# Designing a minibinder for secondary thiamine-phosphate synthase enzyme

How does a small protein grip a surface made largely of β-strands? This site on secondary thiamine-phosphate synthase enzyme mixes polar backbone groups, greasy side chains and charged loops, and any polar group a binder buries needs a partner to replace water. All structures and binding outcomes here come from computation, not measurement.

Target: MNITASVFINDNESGLYYDDDNWLEELAPFDPSPERYHHNSTGEDNADAHHKRQIMGREVVVAITDGKLHLGPWEHIFYYEFDGRRRKRILVKIIGE

Starting binder, the first baseline: QDDDDDDELVALLEINPDPDDDDDDDDVEVIVYIEGFRKDGSSSSSLKYRAKFIQLSEKAFPIGLNEVIKLLIKEFNKKGKKNLLVSLQVV

Modelled complex:
Amino acid sequence: MNITASVFINDNESGLYYDDDNWLEELAPFDPSPERYHHNSTGEDNADAHHKRQIMGREVVVAITDGKLHLGPWEHIFYYEFDGRRRKRILVKIIGE
Amino acid sequence: QDDDDDDELVALLEINPDPDDDDDDDDVEVIVYIEGFRKDGSSSSSLKYRAKFIQLSEKAFPIGLNEVIKLLIKEFNKKGKKNLLVSLQVV
Repeated sequence: MNITASVFINDNESGLYYDDDNWLEELAPFDPSPERYHHNSTGEDNADAHHKRQIMGREVVVAITDGKLHLGPWEHIFYYEFDGRRRKRILVKIIGE
Repeated sequence: QDDDDDDELVALLEINPDPDDDDDDDDVEVIVYIEGFRKDGSSSSSLKYRAKFIQLSEKAFPIGLNEVIKLLIKEFNKKGKKNLLVSLQVV
């Protein structure tokens, strides 16, 4: 139910995982107080996760060509939860003839 | 001509990080439950995919979905359609 996770495409290289995490923390640092983020005045502590999800996006579209995912050789589809170990759902729709 | 199985082209992935990860490595085990849907919204199939992913911190564990989506395409593109789009969105 929380809007705190993203789906996006990037290279599958572990240094990038750390770099992304650091970059997002610089843009939207974790701060549970209501002083930085007004959203936290509701009793939430996850305003940073909402911003991180909004920056990274919630959806991707990939072509299927000749019955196969048409990804570049370094492209990987990722799911990333920014608010701990939350359960989320991804809707997958395959369209075409 | 209108005999396409649109309900087999829709799936819901439930990303479920294992809260009792007791493995000997630093990875997080994730269970992806896959439920395909008919056009009327009823479930038509279900699959379970289990994999481990690197945990960078308490909150940072990216989950690669390439193999799950390949499995979905194989399961849900049984008519062998060649040129499609796959859309994924967090809901």

Every mutation is in the binder.

## L56I, K70R, L84I and V90I

Do these mutations make the binder less effective?

Prediction: No, about equally effective, so the baseline stays. Binder I56 adds target D21, R70 only grazes the target, and I90 adds packing on target R58. Binder I84 trades packing on target I64, I94 and I95 for E97. Gains and losses may cancel.

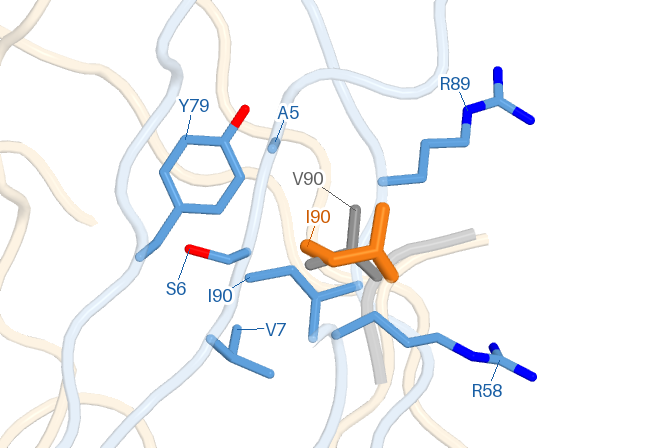
V90I near target A5, S6, V7, R58 and Y79, with the old side chain gray, the new one orange and target residues blue. Only one of the repeated predictions is pictured each time, with dashes for its possible hydrogen bonds; the text follows the consensus of the predictions, so the two can differ.

## L84G and Q89L

Is this pair expected to increase affinity?

Prediction: Yes, and it becomes the baseline. Both strand positions lose side-chain packing but keep their backbone hydrogen bonds, G84 to target I64 and L89 to target L91. Binder F76 now packs on target I64 and I95, perhaps using room the leucine vacates. Neither mutation can be credited separately.

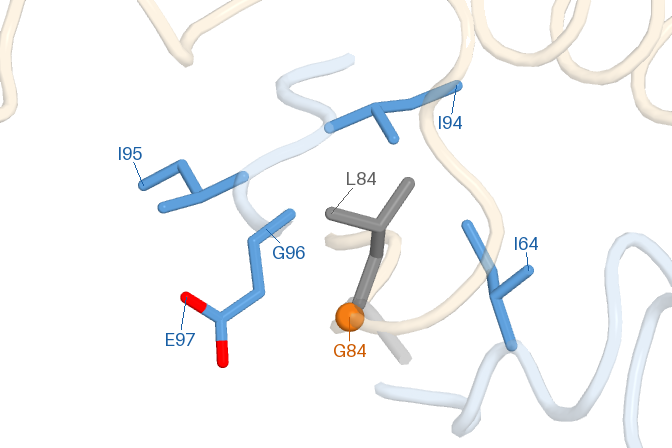
L84G beside target I64, I94, I95 and G96.

## P62A

How does P62A stack up against the baseline?

Prediction: Ahead of it, and it is carried forward. Alanine keeps proline's contact with target Y80 and gives up Y17, while binder F61 gains target Y79. Proline's ring restricts the backbone, so a small, ordinary residue may let this strand settle better.

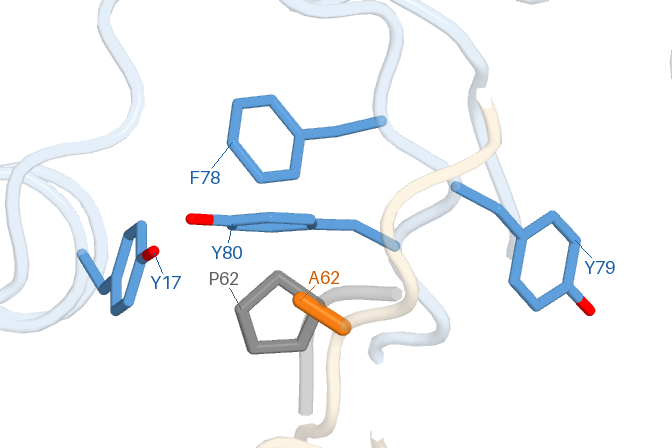
P62A among target Y17, F78, Y79 and Y80.

## D7G, K59G, F76W and L85I

What outcome is expected here?

Prediction: Probably unchanged binding, and none is kept. Binder G7 gains backbone bonding to target G96, while G59 loses lysine's salt bridge to target D83 and its packing on F30. Binder W76 covers the same patch as phenylalanine, and I85 loses packing on target V61 and A63.

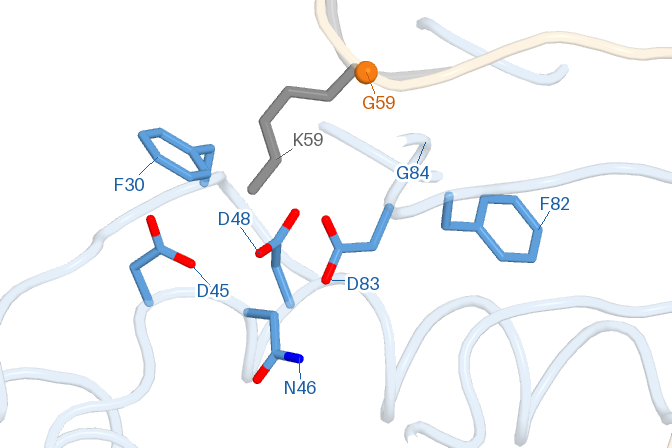
K59G near target F30, D83 and G84.

## K70D

Does K70D weaken binding?

Prediction: No, it is about as effective, and the baseline stands. Either side chain merely brushes target L69 from the binder's helix, which probably explains why reversing the charge matters so little.

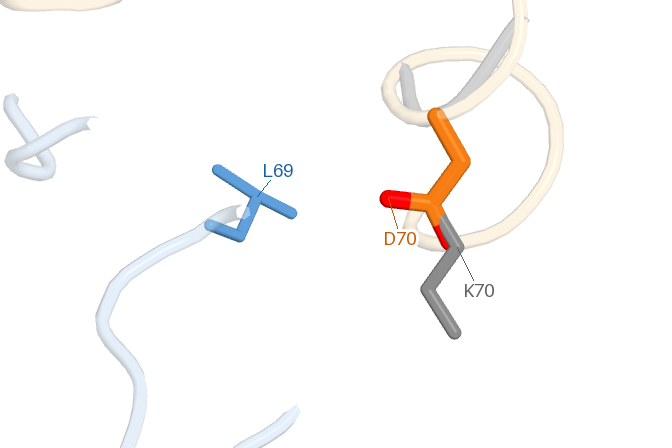
K70D beside target L69.

## E8D, I15L, I63K and L89I

Should affinity rise with this set?

Prediction: No, a large decrease is expected, and the set is dropped. Binder I63 packs and backbone-bonds with target Y79, whereas K63 holds no lasting contact. Binder L15 leaves target Y79 and I90, I89 loses target E59, and D8 keeps the salt bridge to target K93. Lost hydrophobic cover on Y79 is a plausible cause.

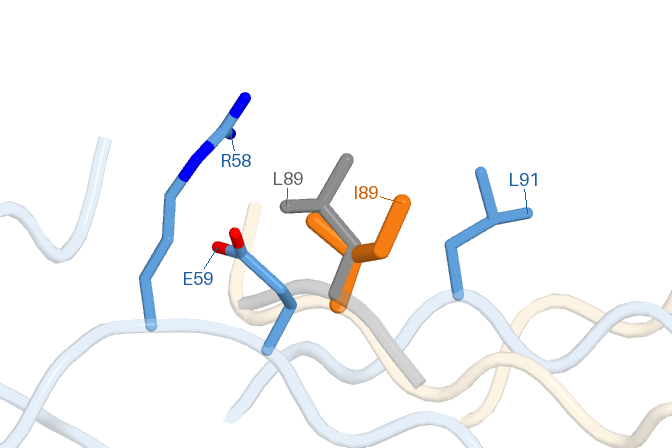
L89I near target R58, E59 and L91.

## A62Q and F76W

How does this pair compare with the baseline?

Prediction: Far behind it, so neither is kept. Binder 62 moves from target Y80 to F78, and binder L9, L13 and I15 lose packing. W76 keeps phenylalanine's contacts and has already appeared in a level design, so suspicion falls on the longer, polar glutamine.

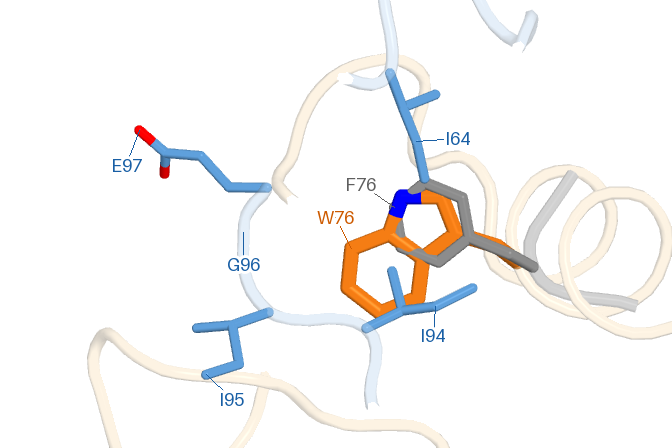
F76W against target I64, I94, I95 and G96.

## L56W, K59Y, L65M and N83D

What should these mutations do to binding?

Prediction: Probably little, and the baseline remains. Binder M65 keeps target I77 and Y79 and adds F78 and I90. Possibly offsetting this, W56 leaves the patch around target Y17 for R85, Y59 loses the salt bridge to target D83, and binder D83 puts a like charge near target D66.

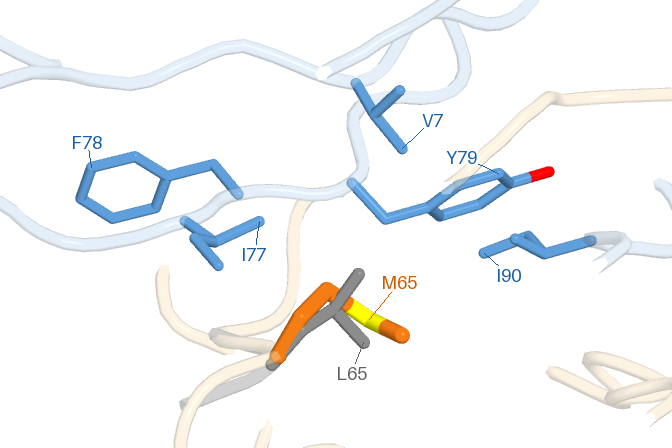
L65M among target I77, F78, Y79 and I90.

## V10Q and F76Y

Does this pair make the binder less effective?

Prediction: Yes, much less, and it is set aside. Binder Q10 loses valine's packing on target K93. Y76 hydrogen-bonds to the backbone of target E97 but leaves I95 and G96. The binder shifts, breaking the backbone pairing of its L9 and A11. Added polarity at either position could be responsible.

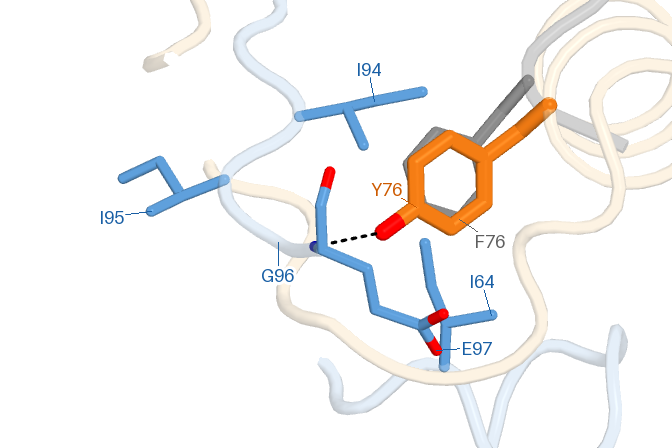
F76Y near target I64, I94 and E97.

## E8D, K59E, L85A and L88K

Is tighter binding expected from these mutations?

Prediction: No, much weaker binding, so the baseline holds. Binder E59 loses lysine's loop contacts, plausibly repelled by target D83. K88 gives up packing on target I90 and backbone pairing with V60, bonding to K93 instead. Binder A85 loses target V61 and A63, and D8 loses target I95. The blame cannot be divided.

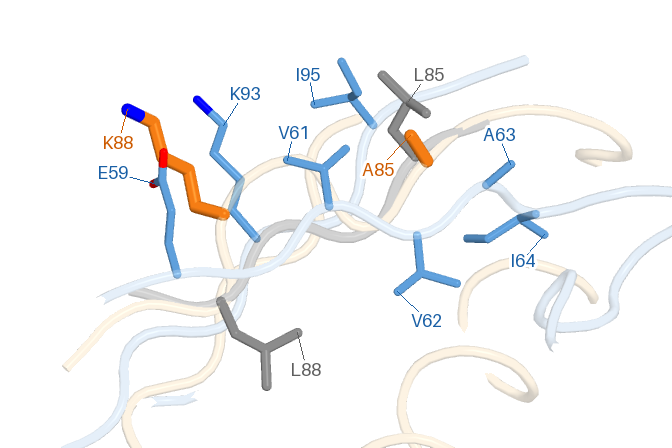
L88K and L85A near target V61, A63 and K93.

## Q55K, F76W, L85I and S87T

Where does this design stand against the baseline?

Prediction: Ahead, and it becomes the new baseline. Binder K55 loses a hydrogen bond to target R85, W76 covers the same patch, and I85 keeps target A63 but not V61. T87 retains backbone pairing with target K93, and binder D7 gains it with G96. The β-branched isoleucine and threonine may steady their strand, though no mutation is isolated.

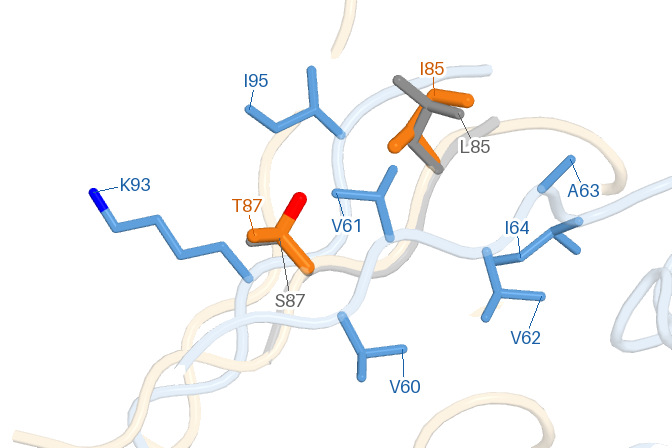
L85I and S87T near target A63, K93 and I95.

## L9E

What is the expected outcome of L9E?

Prediction: Probably greatly diminished binding, so leucine stays. It packs and backbone-bonds with target I94, and glutamate does neither. The binder shifts, and its D7 and L13 also lose backbone pairing. A charge on this greasy surface seems to unzip the strand.

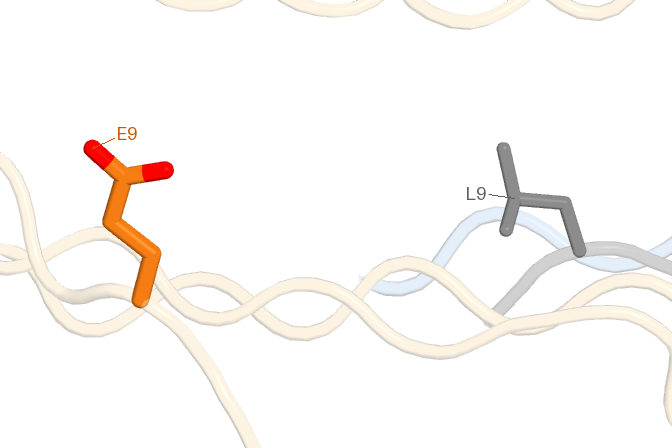
L9E, with the earlier binder overlaid on the new model and no target residue close enough to draw.

## F53Q

Does F53Q leave the binder less effective?

Prediction: No, about equally effective, and it is not adopted. This loop residue swaps packing on target R85 for a hydrogen bond to it. Arginine offers both a flat face and hydrogen-bond donors, so either partner may serve.

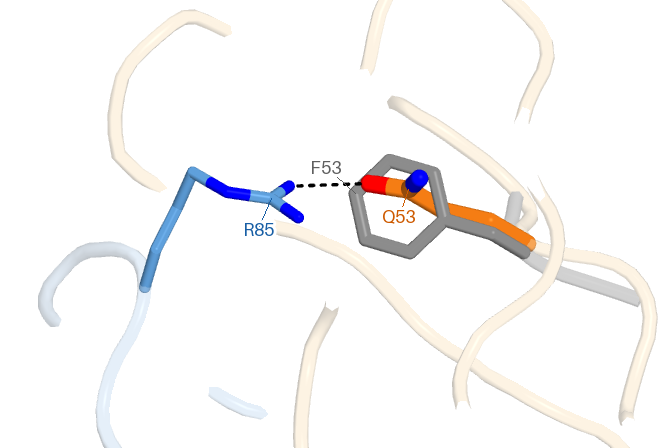
F53Q beside target R85.

## E14L and K59G

Is this pair expected to raise affinity?

Prediction: No, a decrease is expected, and both are dropped. Binder L14 keeps target R87 but loses R89, and G59 loses target F30 and D83. Since G59 has appeared in a level design, removing an acid from beside the arginines may matter more.

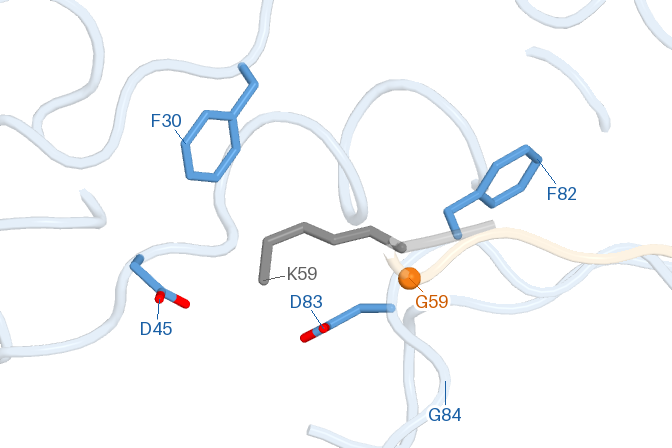
K59G near target F30, D83 and G84.

## V90I

How does V90I alone compare with the baseline?

Prediction: Behind it, so valine stays. Isoleucine touches the same target residues, A5, S6, V7, R58 and Y79, so the contacts do not explain the drop. Any cost is hidden or absent in the earlier, level design containing it.

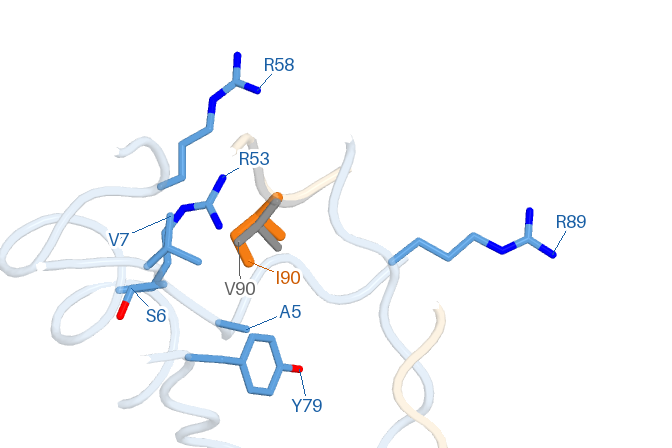
V90I among target A5, S6, V7, R58 and Y79.

## V10I, E14D, W76F and V90I

What is expected of this combination?

Prediction: Probably diminished binding, and it is not kept. Binder I10 only skims target K93, D14 trades packing on target R87 and R89 for a salt bridge to R87, and F76 loses target I95. Binder I90 adds target I90, yet is unfavorable alone and may contribute here.

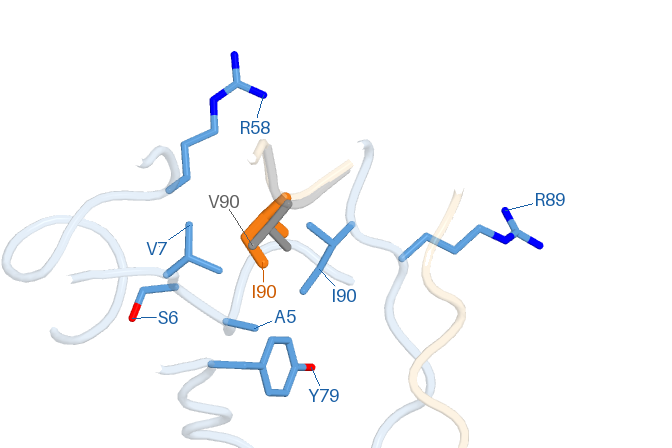
V90I near target V7, R58, Y79 and I90.

## What the target wants

The best design carries Q55K, P62A, F76W, L84G, L85I, S87T and Q89L. It is predicted to bind far better than the start, with a confidently modelled interface.

Its sequence: QDDDDDDELVALLEINPDPDDDDDDDDVEVIVYIEGFRKDGSSSSSLKYRAKFIKLSEKAFAIGLNEVIKLLIKEWNKKGKKNGIVTLLVV

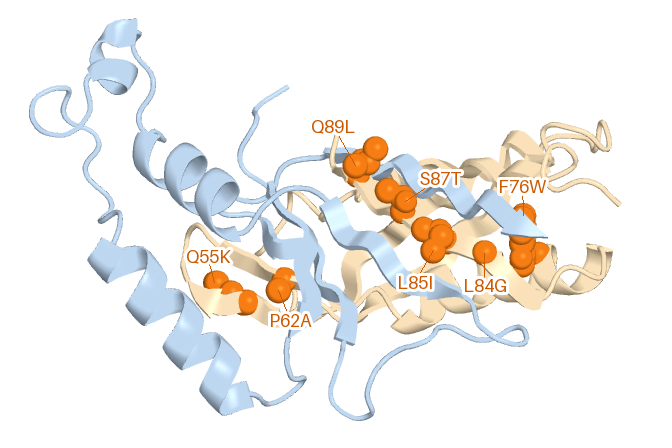
The whole complex, with the target pale blue, the binder pale orange and side chains that differ from the start as orange spheres.

The predictions favor a binder that pairs its strands with the target's, through binder residues 7–15, 61–65 and 82–91, and covers the adjoining hydrophobic surface. The clearest requirement is a nonpolar residue at binder 9, against target I94. Evidence from combined mutations also favors binder I15 and I63 on target Y79, L88 on target I90, and phenylalanine or tryptophan at binder 76 over target I64 and I94.

Size matters too. On the binder, the predictions favor alanine at 62 and valine at 90, with glycine at 84 alongside L89. Positions 53 and 70 tolerate the changes tried. Avoid charges at binder 9, 63 and 88 and, more tentatively, glutamine at 10 or 62, tyrosine at 76, an acid at 59 and replacing E14.